# Mutating a minibinder against a sigma-70 region 4 protein

Our starting design is a 63-residue minibinder whose three helices lie against an RNA polymerase sigma-70 region 4 domain-containing protein.

The target, possibly one domain of that protein: MEIKTLIRLLKNYKENKATLNIRLKELKNKRIELKNLVVDTSISGINYDTEGIHSKNTISDRTGNAILKEDNRKIKLEEDIAKLEEEIRKLRKDVETVDDRLEILTYKEKQLLIARYIEECSYADIGNRIYYQLYSETRSEDTIQRMINRALKKVSKI

The starting binder: SEDEEGLSPDELADLEIDREIARLQAPSPYELFMAKVWSGTKLTEADLRELQRKEEEARRARQ

The binder's first helix sets Ile17, Ile21 and Leu24 along target Leu20, Leu24 and Leu27, flanked by salt bridges. Its second brings Tyr30, Phe33, Met34, Val37 and Trp38 to the surface around target Ile114 and Ile130. The next loop hydrogen-bonds to target Gln133, and the third helix runs past target Glu103, Tyr107 and Lys110.

All structures and binding effects here are computed, not measured. Each round mutates the best design so far, and only mutations that improve on it are carried forward.

## Leu24→Glu

What does Leu24→Glu do beside a target lysine? The design ranks lower. Leucine rests against target Lys17, Leu20 and Asn21; glutamate still touches the latter two and forms a salt bridge with Lys17. That bridge probably fails to repay the cost of putting a charge against a partly nonpolar surface.

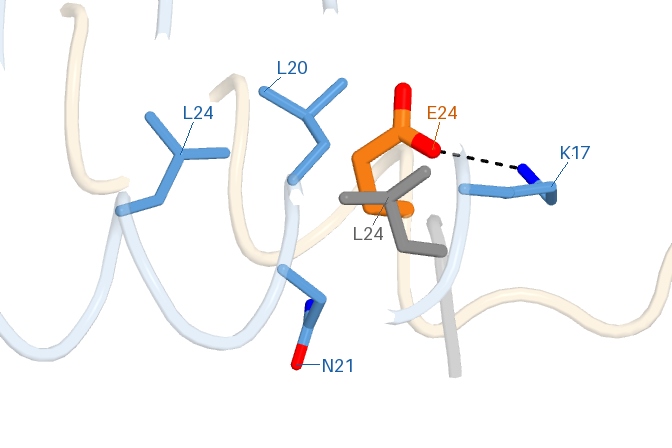
Leu24→Glu, with the old side chain gray, the new one orange, and target Lys17, Leu20, Asn21 and Leu24 blue. Only one of the repeated predictions is pictured each time, with dashes for its possible hydrogen bonds; the description keeps to bonds found in a majority of the models.

## Thr41→Pro

How does the loop respond to Thr41→Pro? Predicted binding is essentially unchanged. The backbone hydrogen bond with target Gln133 disappears and proline makes no lasting contact, suggesting that this bond is dispensable here.

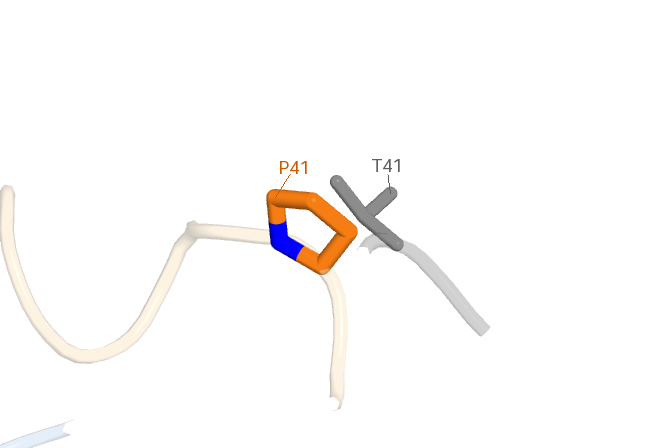
Thr41→Pro, with the old binder overlaid on the new pose.

## Asp10→Glu/Ile17→Ser/Thr41→Asn

What follows from Asp10→Glu/Ile17→Ser/Thr41→Asn? The design ranks far worse and cannot be placed reliably on the target. The original residues meet target Arg31 and Lys35, Leu27, and Gln133, respectively. Small, polar serine may leave Leu27 uncovered, but the mutations' effects cannot be separated.

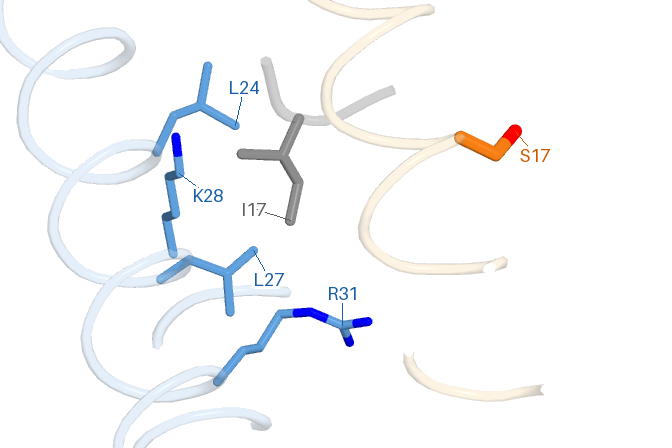
Ile17→Ser overlaid on the earlier pose, near target Leu24, Leu27, Lys28 and Arg31.

## Ile21→Leu/Ser39→Ala/Glu55→Asp

Where does Ile21→Leu/Ser39→Ala/Glu55→Asp leave us? At about the same rank, so the starting design stays. Binder Leu21 retains contact with target Leu24 and Lys25 and adds Asn21. Asp55 keeps the bridge to target Lys110 and meets Tyr107, while position 39 stays uninvolved. Binder Val37 loses its contacts with target Arg129 and Ile130, perhaps offsetting the gains.

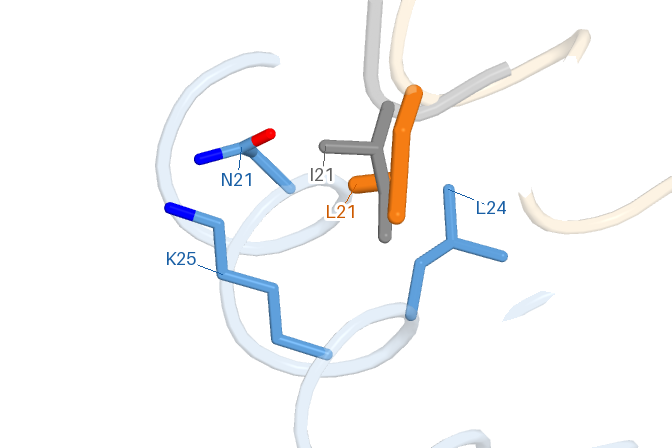
Ile21→Leu beside target Asn21, Leu24 and Lys25.

## Asp10→Glu/Ser39→Ala/Glu55→Asp

And Asp10→Glu/Ser39→Ala/Glu55→Asp? This ranks higher and becomes the best design so far. Glu10 keeps a backbone hydrogen bond with target Arg31 but loses the salt bridges to Arg31 and Lys35. Asp55 again meets target Tyr107 and Lys110, despite the nearby negative charge of Glu103, and Ala39 has no stable contact.

Elsewhere, binder Phe33 and Leu43 engage target Gln133, and binder Met34 reaches target Ile130. A closer fit there may explain the gain, though this round credits no single mutation.

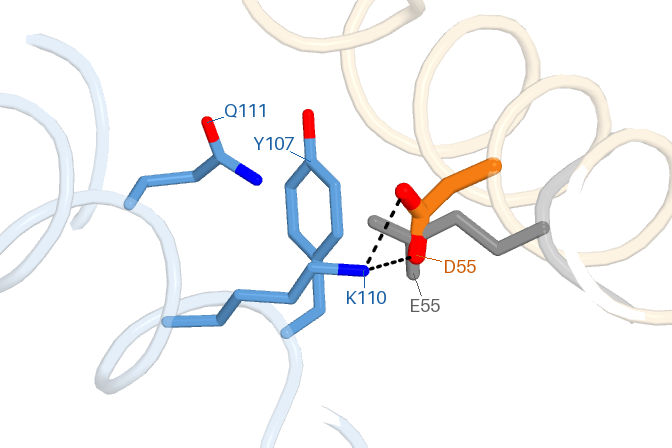
Glu55→Asp beside target Tyr107, Lys110 and Gln111.

## Leu32→Ile/Thr41→Pro/Arg59→Ala

What would you expect of Leu32→Ile/Thr41→Pro/Arg59→Ala? The modelled interface deteriorates. Neither residue at position 32 holds the target, Pro41 gives up the bond to target Gln133, and Ala59 only grazes target Glu103, where arginine rested. Binder Phe33 also loses Gln133. Any of these changes could contribute.

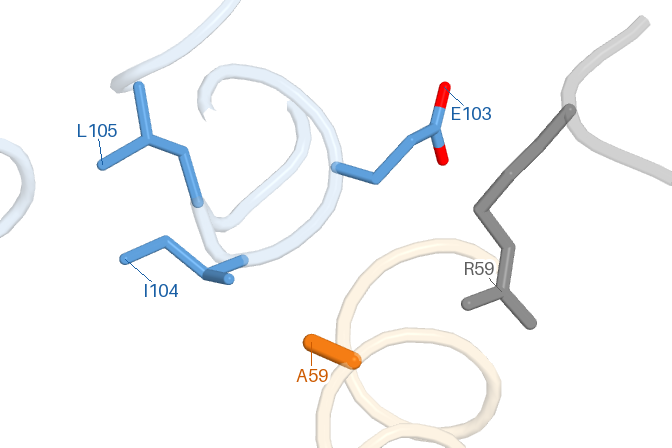
Arg59→Ala near target Glu103, Ile104 and Leu105, with the old binder overlaid.

## Glu16→His/Arg49→Glu/Arg59→Ala

How do the charge changes of Glu16→His/Arg49→Glu/Arg59→Ala fare? Predicted binding is reduced. Positions 16 and 49 lack stable target contacts before and after, whereas Ala59 lets go of target Glu103. Binder Tyr30 and Phe33 lose some packing too, so the cost may be partly indirect.

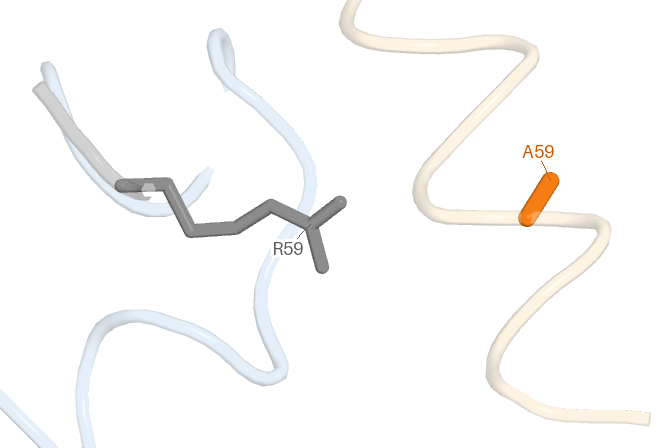
Arg59→Ala, with the old binder overlaid on the new pose.

## Ile17→Leu/Leu43→Ala/Leu51→Tyr

What about Ile17→Leu/Leu43→Ala/Leu51→Tyr? It ranks much lower. Leu17 extends its contact from target Leu27 to Leu24 and Lys28, and Tyr51 settles against target Tyr107. Ala43 hydrogen-bonds to the backbone of target Gln133 but lacks leucine's packing. Binder Glu10 and Asp14 lose their bonds to target Arg31. The losses seem to outweigh the added contacts.

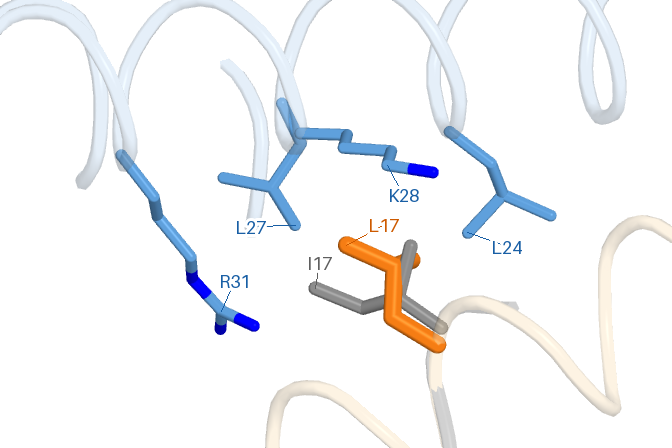
Ile17→Leu among target Leu24, Leu27, Lys28 and Arg31.

## Leu32→Ile

What does Leu32→Ile do alone? The design ranks worse. Neither side chain makes lasting target contact, yet the binder shifts: Tyr30 leaves target Ile118, and Phe33 leaves target Ile130 and Gln133. Isoleucine branches close to the backbone, which might alter how the second helix sits.

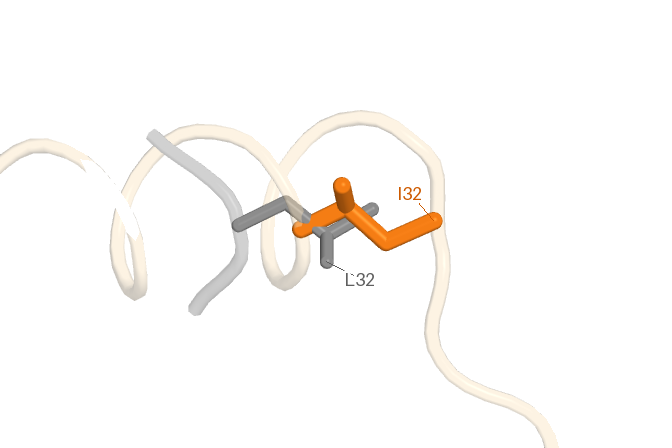
Leu32→Ile, with no target residue near enough to draw.

## Arg59→Ala

And Arg59→Ala by itself? Predicted binding is reduced. Arginine lies against target Glu103, and in this pose alanine finds no partner. Binder Tyr30 and Phe33 lose the same contacts as in the previous round, so the penalty may reflect altered seating as much as the missing arginine.

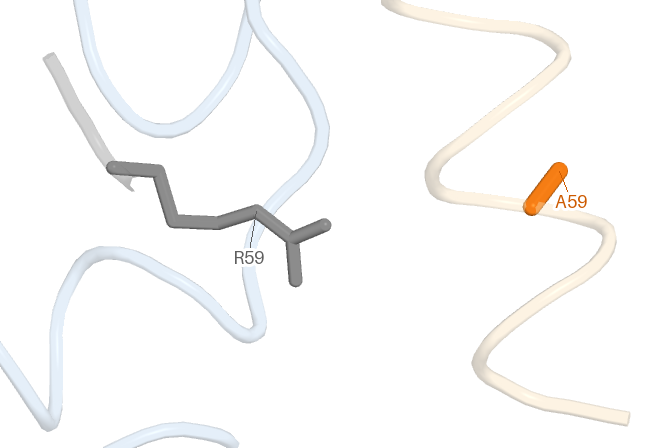
Arg59→Ala, with the old binder superimposed on the new pose.

## Glu20→Phe/Met34→Ile/Leu43→Gln

Where does Glu20→Phe/Met34→Ile/Leu43→Gln land? It ranks far lower, with no dependable placement to inspect. Phenylalanine cannot reproduce Glu20's salt bridge to target Arg92. Met34's contacts with target Glu119 and Ile130, and Leu43's with target Gln133, are also at risk, but we cannot tell which matters most.

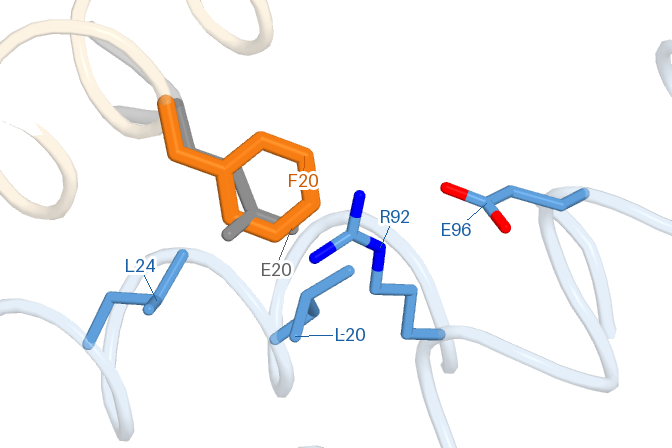
Glu20→Phe near target Leu20, Leu24, Arg92 and Glu96.

## Ala13→Val/Leu24→Met/Gln52→Tyr

What comes of Ala13→Val/Leu24→Met/Gln52→Tyr? The modelled interface deteriorates sharply. Val13 makes fuller contact with target Arg31, and Met24 keeps leucine's partners. Position 52, however, trades packing against target Tyr107 for a faint touch of Tyr135. That loss, along with reduced contact at target Ile118, Ile130 and Gln133, may account for the drop.

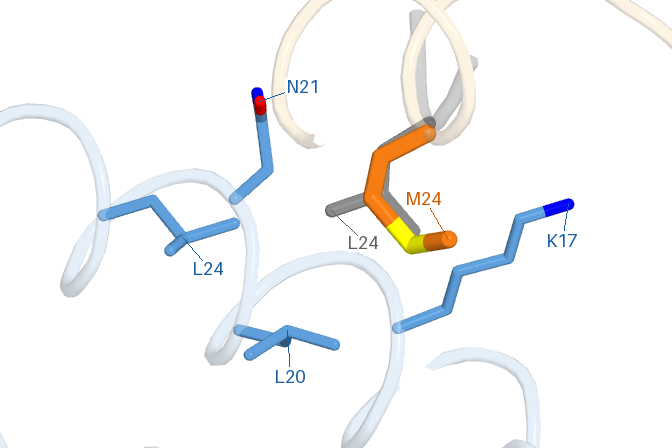
Leu24→Met beside target Lys17, Leu20, Asn21 and Leu24.

## Asp55→Glu

What if Asp55→Glu restores the original residue? The design ranks lower, isolating a benefit of aspartate in this background. Aspartate bridges to target Lys110 and lies against Tyr107; glutamate merely brushes Tyr107, and binder Tyr30 and Phe33 again lose contacts. Since the charge is the same, the shorter reach probably fits better.

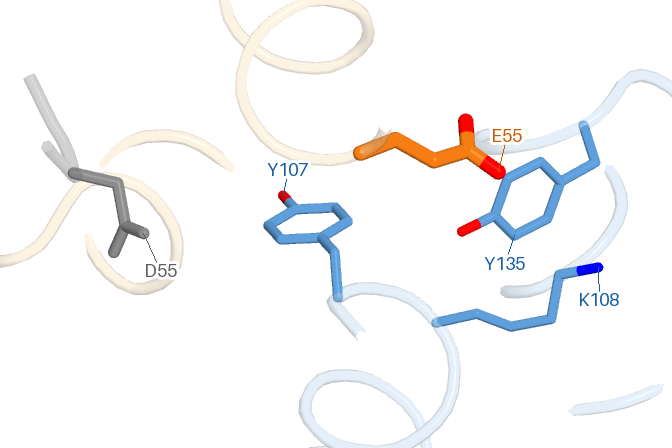
Asp55→Glu near target Tyr107, Lys108 and Tyr135, with the old binder overlaid.

## Ser28→Ala

How does Ser28→Ala, in the loop before the second helix, compare? Predicted binding is improved, making this the best design so far. Both residues only skim target Lys17, so local contacts do not explain it. Binder Val37 regains target Ile130, possibly through a small adjustment of the loop.

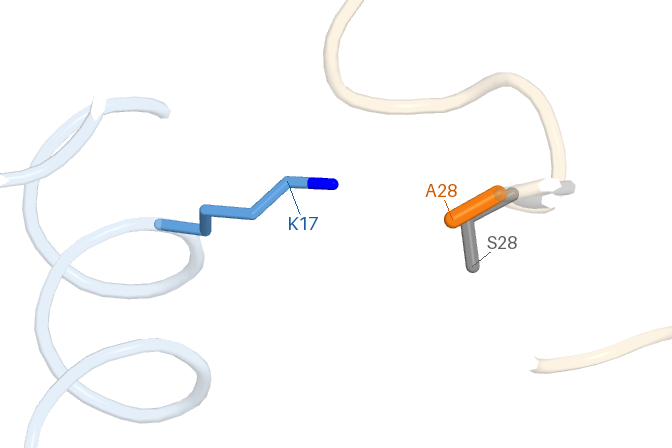
Ser28→Ala beside target Lys17.

## Tyr30→Asn

What happens with Tyr30→Asn? The design ranks far worse. Tyrosine nestles among target Tyr13, Ile114, Ile118 and Glu119, whereas asparagine scarcely reaches target Gln111 and Ile114. A small polar amide probably cannot cover this largely nonpolar patch. Even distant binder Asp14 loses its bridges to target Arg31 and Lys35.

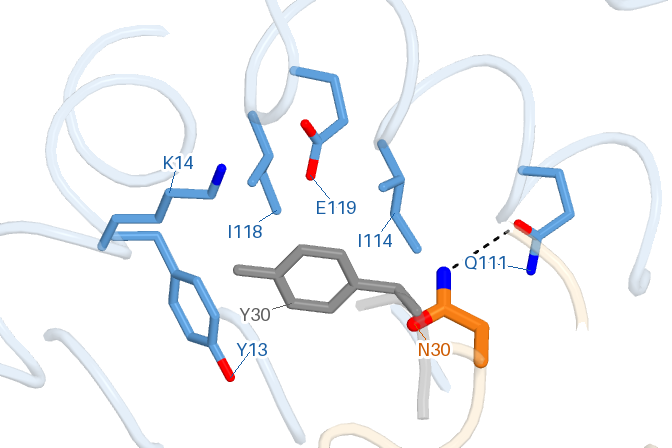
Tyr30→Asn among target Tyr13, Gln111, Ile114, Ile118 and Glu119.

## Leu24→Met/Ala28→Val/Leu51→Tyr

How would you place Leu24→Met/Ala28→Val/Leu51→Tyr? Predicted binding is greatly reduced. Met24 and Val28 preserve their predecessors' contacts, and Tyr51 meets target Tyr107 more fully. The trouble may lie elsewhere, as binder Tyr30 loses target Ile118 and Glu119, and binder Phe33 loses target Ile130.

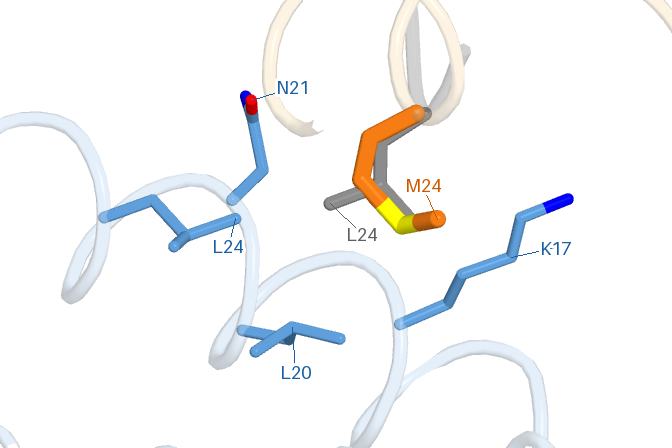
Leu24→Met against target Lys17, Leu20, Asn21 and Leu24.

## Ile21→Gly/Leu24→Phe/Phe33→His

What does Ile21→Gly/Leu24→Phe/Phe33→His bring? A far worse rank, and no trustworthy pose. Glycine removes the side chain covering target Leu24 and Lys25 and may loosen the helix. Phenylalanine adds bulk where leucine met target Leu20, and histidine offers a more polar ring to target Ile130 and Leu134. Each is a plausible cause.

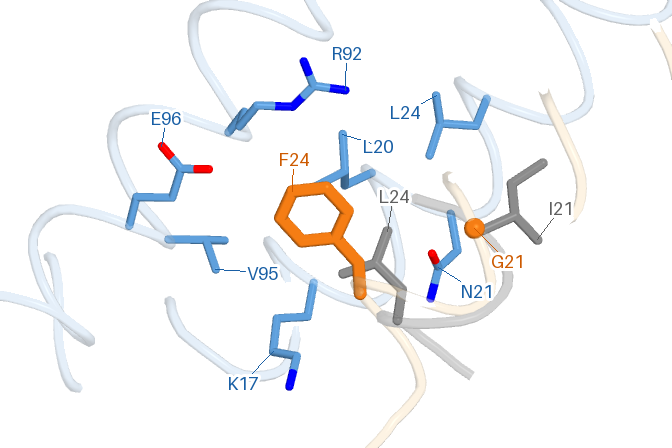
Leu24→Phe and Ile21→Gly near target Lys17, Leu20, Asn21, Leu24 and Arg92.

## Arg59→Ala

What does Arg59→Ala do with binder Ala28 in place? It ranks about the same and is not kept. This time alanine maintains contact with target Glu103, and binder Tyr30 and Phe33 keep their partners. The mutation's cost apparently depends on the rest of the design.

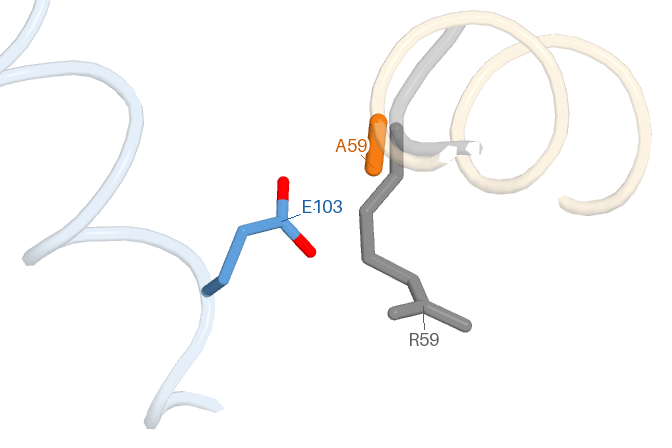
Arg59→Ala beside target Glu103.

## What the target wants

The best design overall carries Asp10→Glu/Ser28→Ala/Ser39→Ala/Glu55→Asp. It ranks far higher than the start, and its interface is predicted with confidence.

Its sequence: SEDEEGLSPEELADLEIDREIARLQAPAPYELFMAKVWAGTKLTEADLRELQRKDEEARRARQ

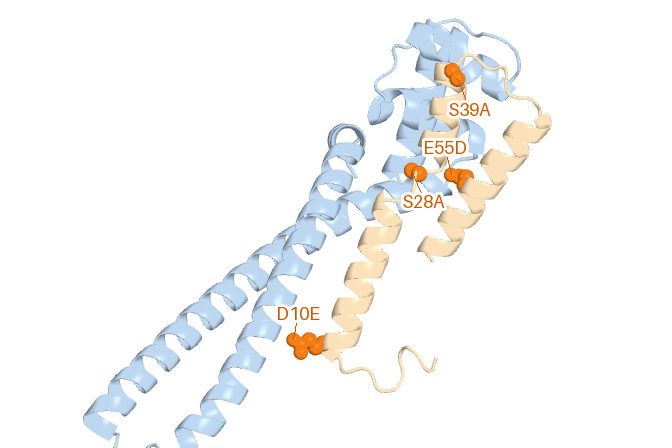
The final complex, with the target pale blue, the binder pale orange and the mutated side chains as orange spheres.

So what do the predictions favor? In the binder's first helix, they favor aliphatic residues at 17, 21 and 24 over the target's leucines, with acids at 14, 18 and 20 facing its lysines and arginines. In the second, they favor a large ring at 30, alongside nonpolar Phe33, Met34 and Val37 around target Ile130, followed by Leu43 against target Gln133. They also prefer alanine to serine at 28, and the shorter acid at 55 beside target Lys110. Single mutations support the choices at 24, 28, 30 and 55; the others rest on contacts and, in some cases, grouped mutations.

The predictions argue against an acid at binder position 24, a small polar residue at 30 and isoleucine at 32. They also caution against gaining local contacts while binder Tyr30 and Phe33 slip from target Ile118 and Ile130, a pattern that repeatedly accompanies lower ranks.